# A helical minibinder against a bacterial Dabb family protein

The target was a bacterial protein of the Dabb family. Its site combined a helical surface with an adjoining strand and nearby loops, and the binder was a 71-residue miniprotein that met it with two helices.

Target sequence: MAYKLRLVQRFHAASRAEFLELEHQFAKLERDIAAFPKGRRYLPYSGREAMNTLIWECEFDSLEAAQQAVAFLEEDARHEELARLQLPYFQDSYTEIYKLLEESE

Starting binder sequence: ETPEQRAILNLLESLRLSVLALSSALFEEYKRTGSPKVKEAFDRVFMIFKALQKIDMAFREYVRELAERNQ

Folding the sequences together gives this model.
């Protein structure tokens, strides 16, 4: 997989339970609906990110596939409703795309 | 990146953080009052946040493309 989409989500520490409950619902959408990108969720163990951060990562074969996944999520009514419910719990939320560094590059 | 591009990125970050703080404040007001007008305001802030995410992503792609071209 040549590209990694990362959603970095810093939530209010006091809202951890509410935030993670909604993340459980996002994970259910991903499992139940084939069109949804299937990512993995990480919490910081050791690093620069604060402990109240959730990182969702998904890998793609191409930049176009990663961009199409973002567009799909932004337009899916089920995803958008959960995103709207989750909004007040964010301190910050942003998207990153990383390209795999190939040995021959 | 140029100093001008960095200034735009800093402004976008500042706007994003402010919009998120506003969303939290409006949510608390809605919990306190149940006002449909406050909920309406919150829904509009959600749309602003989505627009800011799109602007930020597009501008960062532009900056990356320029850096690759200019080396």
């Amino acid at each position: 997989m040549a590209y990694k989409l990362r959603l970095v989500q810093r939530f209010h520490a006091a809202s951890r339970a509410e935030f993670l409950e909604l993340e459980h619902q996002f994970a259910k959408l991903e499992r139940d609906i084939a069109a949804f990108p299937k990512g993995r969720r990480y919490l910081p163990y050791s690093g620069r990110e604060a402990m109240n951060t959730l990182i969702w990562e998904c890998e793609f074969d191409s930049l176009e596939a990663a961009q199409q996944a973002v567009a799909f999520l932004e337009e899916d009514a089920r995803h958008e409703e959960l995103a709207r419910l989750q909004l007040p719990y964010f301190q910050d939320s942003y998207t990153e795309i990383y390209k795999l560094l190939e040995e021959s590059e | 990146e140029t100093p001008e591009q960095r200034a735009i990125l800093n402004l976008l970050e500042s706007l994003r953080l402010s919009v998120l703080a506003l969303s939290s404040a409006l949510f608390e007001e809605y919990k306190r009052t149940g006002s449909p007008k406050v909920k309406e305001a919150f829904d509009r802030v959600f749309m602003i946040f989505k627009a800011l995410q799109k602007i930020d992503m597009a501008f960062r792609e532009y900056v990356r493309e320029l850096a690759e071209r200019n080396q």

In the starting model, binder L20, S23, F27, F42, F46 and F49 gathered around target L87 and P88. Binder R16, D43 and K50 formed salt bridges with target D92, R84 and E80, respectively, while the far end of helix 2 reached target Q67, T95 and I97.

All structures and outcomes here are computed predictions, and none was tested by experiment. Each mutant was made from, and compared with, the best design up to that point, called the current lead.

## Around target L87 and the edges of the site

Under S23→M, predicted binding was far worse than for the starting design. The small serine on binder helix 1 had rested against target L87, and with methionine the model found no reliable placement for the binder. A hydrophobic side chain usually suits a leucine neighbour, so the likely problem was lack of room.

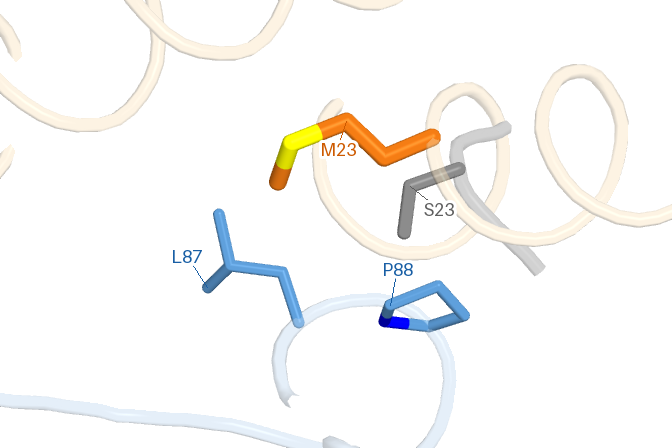
S23→M beside target L87 and P88, with the old side chain in gray, the new one in orange and target residues in blue. Dashes in these pictures mark polar contacts in a single prediction; only those that persist from model to model count as bonds in the text.

Together, S23→L, K39→W and E61→N strongly disfavored binding in the model. Binder K39 had sat near the like charge of target R84, and binder E61 had hydrogen-bonded to target Q67. The mutant's contacts were too uncertain to read. Crowding at position 23 would fit the methionine result, but the three swaps could not be separated.

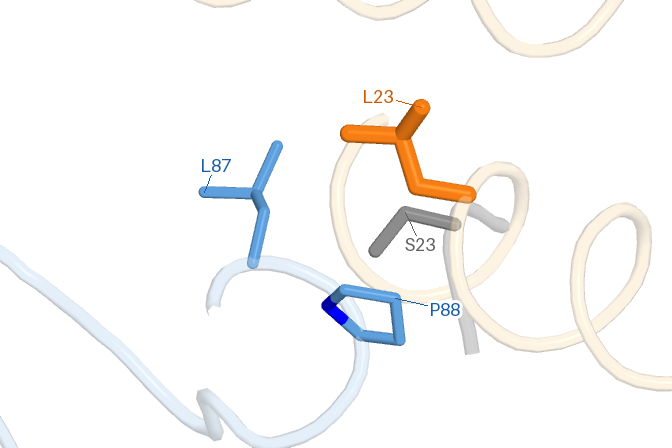
S23→L shown with target L87 and P88.

Predicted affinity after M57→Y was essentially unchanged, and the swap was not kept. The methionine on helix 2 had lain against target T95 and I97, whereas tyrosine hydrogen-bonded to target Q67. Binder F42 also lost its contact with target L87, so the gain and losses may have cancelled.

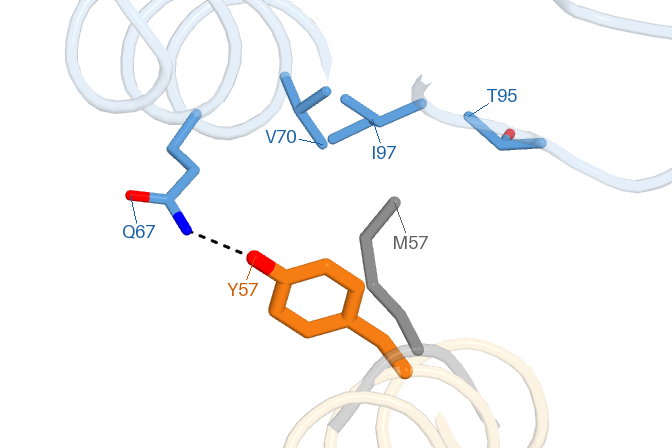
M57→Y among target Q67, V70, T95 and I97.

When S24→H was tried, modelled binding held about steady. The serine had hydrogen-bonded to target H12 and to the backbone of target P88. Histidine preserved the backbone bond and leaned against H12 instead, apparently an even trade, and the current lead kept its serine.

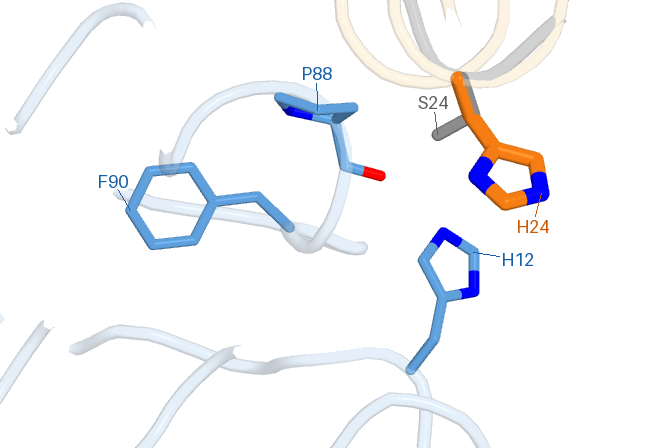
S24→H with target H12, P88 and F90.

Against the target, the S24→K mutant was predicted to perform on a par with the current lead. Lysine touched target H12 but made neither of the serine's hydrogen bonds, and binder F27 lost contact with target Y89. Those bonds therefore seemed replaceable, and position 24 looked roomier than its neighbour. Serine again stayed.

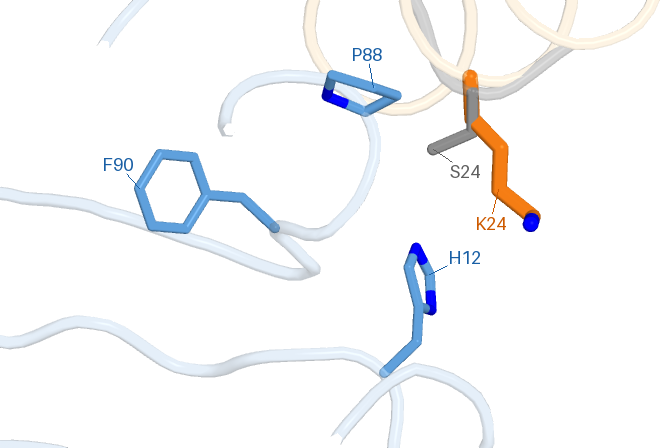
S24→K with target H12, P88 and F90.

## The polar rim and its neighbours

With R16→Q, predicted binding was better, and this mutant became the current lead. The arginine's salt bridge to target D92 gave way to a glancing contact between glutamine and target S93, while binder M57 gained packing against target V70. Exposed salt bridges often yield little once the cost of shedding water is paid, which may be why this one was dispensable, though the local contacts did not explain the gain.

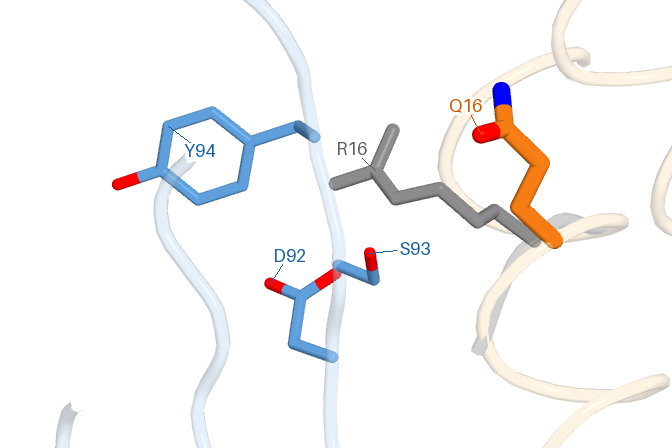
R16→Q near target D92, S93 and Y94.

D43→W, on the binding face of helix 2, disfavored binding in the model. The aspartate had paired with target R84, and the mutant had no dependable bound arrangement. Either the lost charge or the bulk of the indole ring could have been responsible.

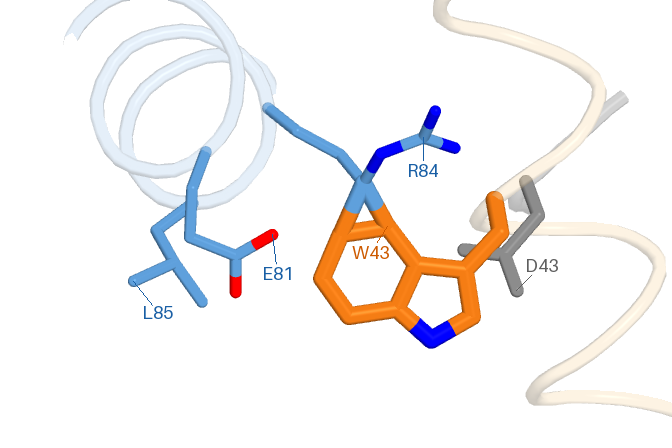
D43→W opposite target E81, R84 and L85.

Computed affinity after R64→L was reduced. The arginine had only grazed target L63, and although leucine might seem a natural partner there, the model could no longer place the binder with confidence. So faint a contact did not account for the loss.

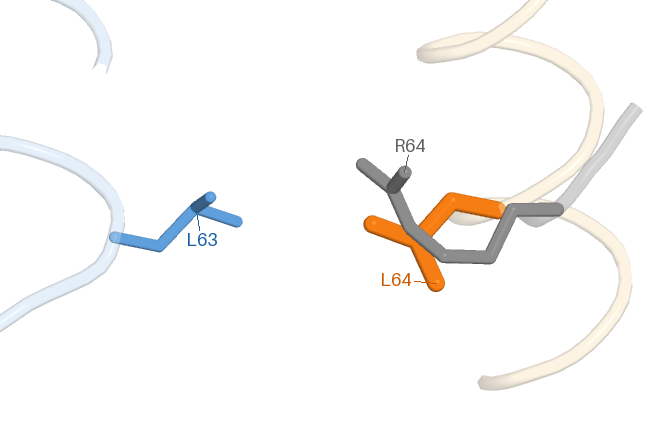
R64→L next to target L63.

M47→E was tried next, and binding rose, according to the model. The methionine had made no lasting contact with the target, while the glutamate sat near target E80, a pairing that should repel. The contacts thus offered no explanation, though a charged residue may simply have suited an exposed helical position. The swap was carried forward alongside R16→Q.

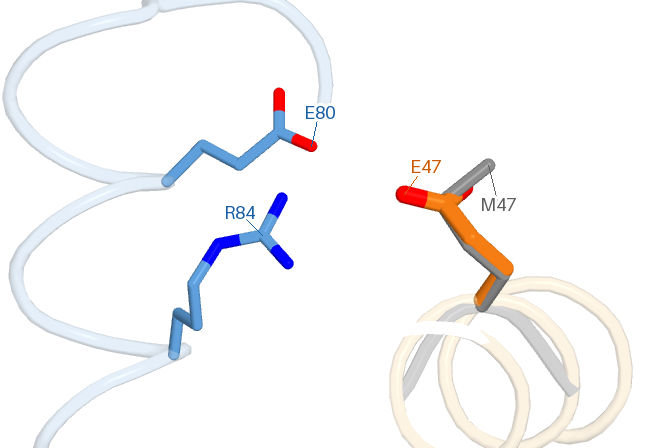
M47→E near target E80 and R84.

## The aromatic contacts and the flanking helical surfaces

The F27→Y mutant was predicted to perform worse than the current lead. Phenylalanine had nestled against target P88 and Y89; tyrosine kept the proline contact but met Y89 through a hydrogen bond. Binder F46 and E47 also lost their proximity to target E80. Accommodating the hydroxyl may have cost more in packing than the new bond repaid.

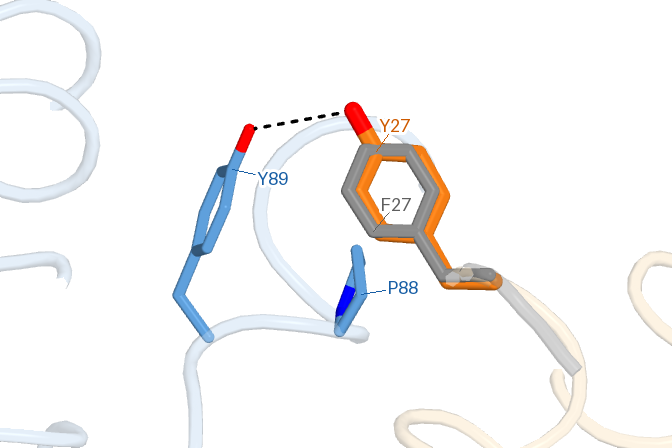
F27→Y against target P88 and Y89.

Under Q53→D, K54→R and M57→V together, predicted binding was far worse, and no trustworthy complex emerged. Binder Q53 and K54 had merely brushed target S93 and E74, respectively, while M57 had rested on target V70 and T95. Valine has less reach than methionine, and both it and aspartate are poor helix formers, but no single swap could be blamed.

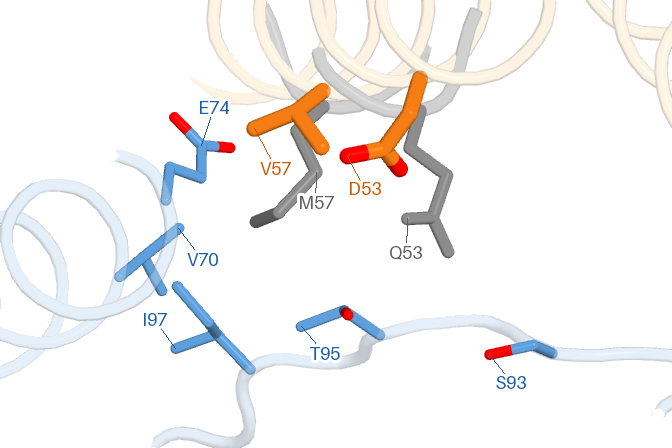
M57→V and Q53→D, overlaid on the earlier design's pose, with target V70, E74, S93, T95 and I97.

F46→I, in the middle of the binding face, strongly disfavored modelled binding. The ring had spread across target E80, A83, R84 and L87, and without it the binder's position became uncertain. A shorter, branched side chain probably could not cover that stretch of helix, however hydrophobic it was.

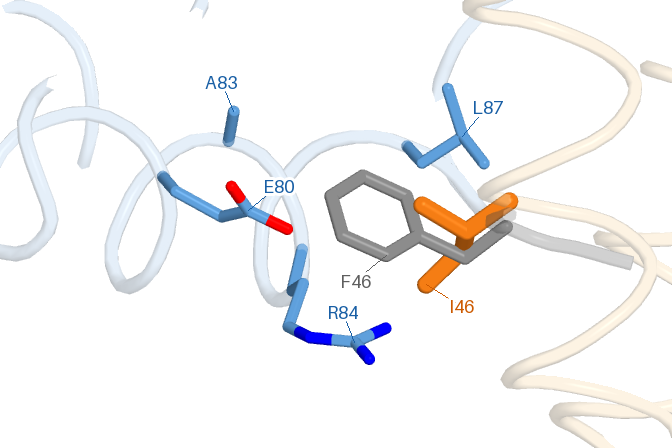
F46→I facing target E80, A83, R84 and L87.

Predicted affinity after E4→R was sharply reduced. Neither residue held any consistent contact with the target, so the interface gave no reason for it. Acidic residues tend to stabilize the start of a helix, and an effect on the binder's own fold was one possibility.

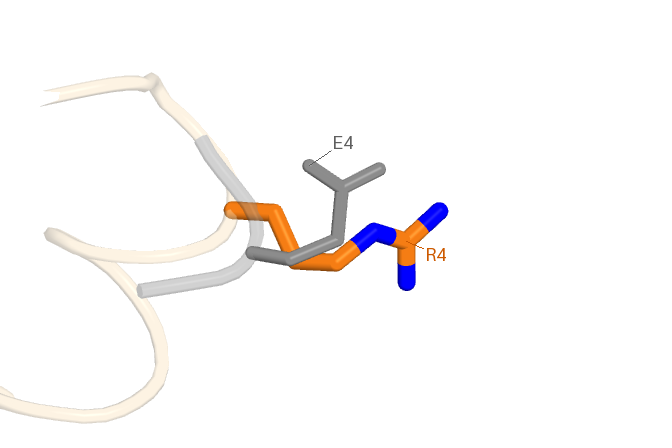
E4→R on the binder, with no target residue close enough to be drawn.

When K50→N was tried, binding dropped steeply in the model. Lysine had formed a salt bridge with target E80, and the mutant did not settle into a convincing complex. Asparagine has neither the charge nor the reach of lysine, which suggested that this ion pair mattered in a way the one at binder position 16 had not.

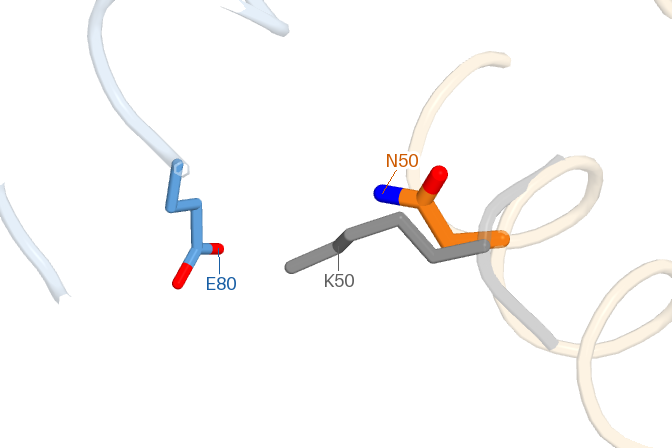
K50→N, overlaid on the earlier design's pose, with target E80.

The E61→H mutant was computed to bind about as well as the current lead and was not retained. Histidine hydrogen-bonded to target Q67, as glutamate had. The target's amide can partner either side chain, so a negative charge seemed unnecessary here.

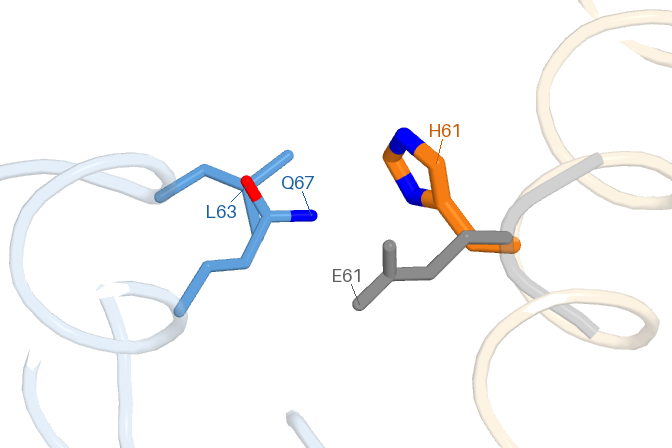
E61→H beside target L63 and Q67.

With L20→S, F27→W and E47→W combined, predicted binding was far worse, leaving no reliable view of the new contacts. Binder L20 had lain against target F90 and D92, F27 against target P88 and Y89, and E47 near target E80. Serine could have left a cavity, tryptophan could have crowded position 27, and an earlier favorable swap was overwritten at 47. Their separate shares remained unknown.

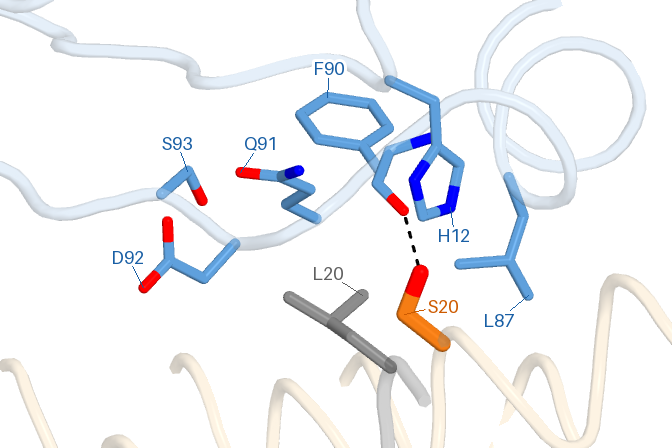
L20→S amid target H12, L87, F90, Q91, D92 and S93.

F42→M, F46→H and E61→I, all within helix 2, together favored binding in the model, and all three entered the current lead. Binder F42 had contacted target L87 and P88, whereas methionine only skimmed P88. Histidine at 46 kept a flat ring against target A83 and R84, gave up L87 and hydrogen-bonded to E80. Isoleucine at 61 exchanged the hydrogen bond to target Q67 for packing against L63 and Q67.

The salt bridge from binder D43 to target R84 also disappeared. The new hydrogen bond and the added packing at the helix end plausibly outweighed these losses, but none of the swaps was tested alone.

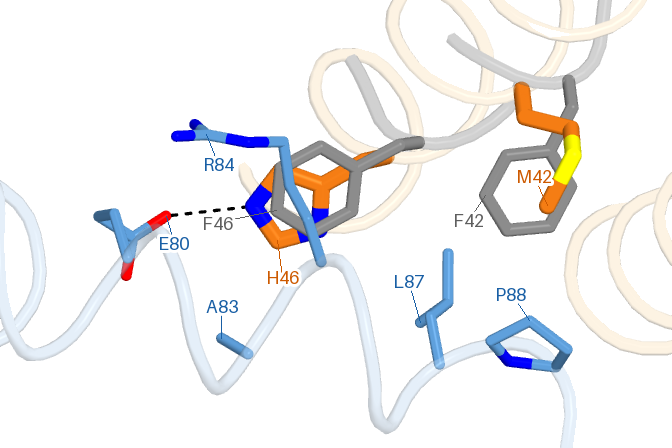
F46→H and F42→M with target E80, A83, R84, L87 and P88.

## The margins at target E74 and S93

Expected affinity after K54→I was reduced. Lysine had made only slight contact with target E74, while isoleucine pressed against it. Closer contact probably did not help because it set a nonpolar group beside a carboxylate and removed a complementary charge.

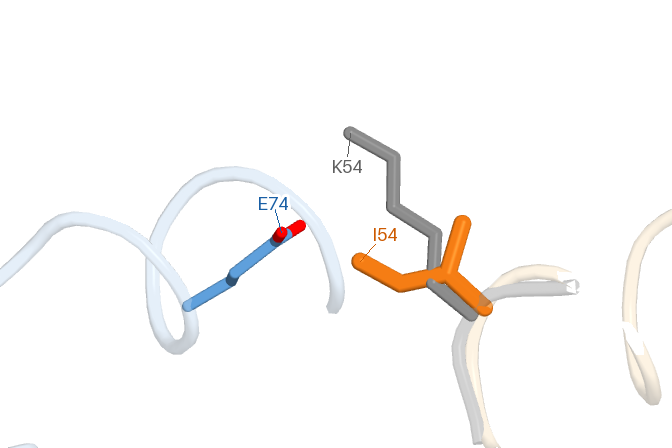
K54→I next to target E74.

Q16→S was tried, and modelled binding stayed about level, so glutamine remained. Its light touch on target S93 vanished with serine, while binder K50 and M57 gained packing against target E80 and I97, respectively. Position 16 appeared to need little direct contact with the target.

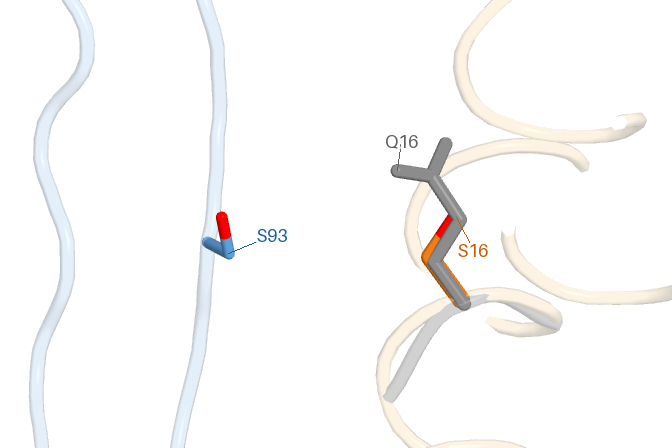
Q16→S near target S93.

## The interface as a whole

The best design of the series carried R16→Q, F42→M, F46→H, M47→E and E61→I, and its predicted binding was far better than that of the start.

Final binder sequence: ETPEQRAILNLLESLQLSVLALSSALFEEYKRTGSPKVKEAMDRVHEIFKALQKIDMAFRIYVRELAERNQ

Its interface was modelled with confidence. Helix 1 covered target H12 and the stretch from L87 to D92. Helix 2 ran from target L87 past E80 to V70, Q67 and L63, with binder K50 and Q53 hydrogen-bonding to the target backbone at E74 and S93, respectively.

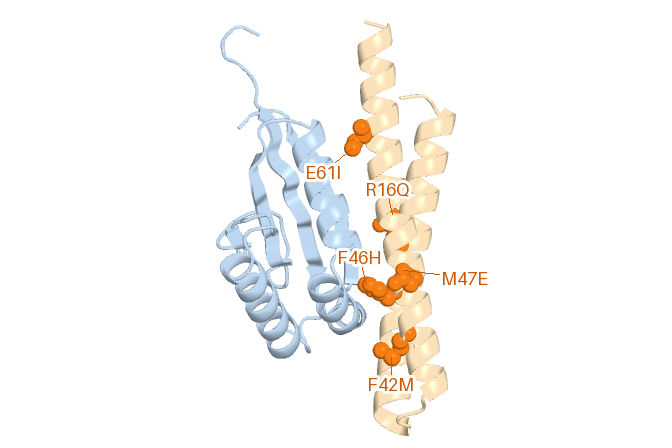
The whole final complex, with the target in pale blue, the binder in pale orange and side chains that differ from the start as orange spheres.

The predictions favored a snug, largely nonpolar cover over target L87, P88, Y89 and F90, supplied by binder L20, F27 and F49 with a small residue at 23. Beside target E80, they favored lysine at binder position 50 and a flat ring at 46, either phenylalanine or, in company with M42 and I61, histidine. Toward target L63, Q67 and V70, binder M57 and I61 provided packing, although both positions also accepted hydrogen-bonding side chains. At the binder's rim, a neutral polar residue was preferred to arginine at 16 and glutamate to methionine at 47, while position 24 tolerated larger polar residues.

The changes to avoid in the binder, by the same predictions, were bulk at 23, a ring hydroxyl at 27, tryptophan at 43, isoleucine at 46 or 54, and a short neutral residue at 50. The models also favored keeping binder E4 and R64, even though these made little or no contact with the target.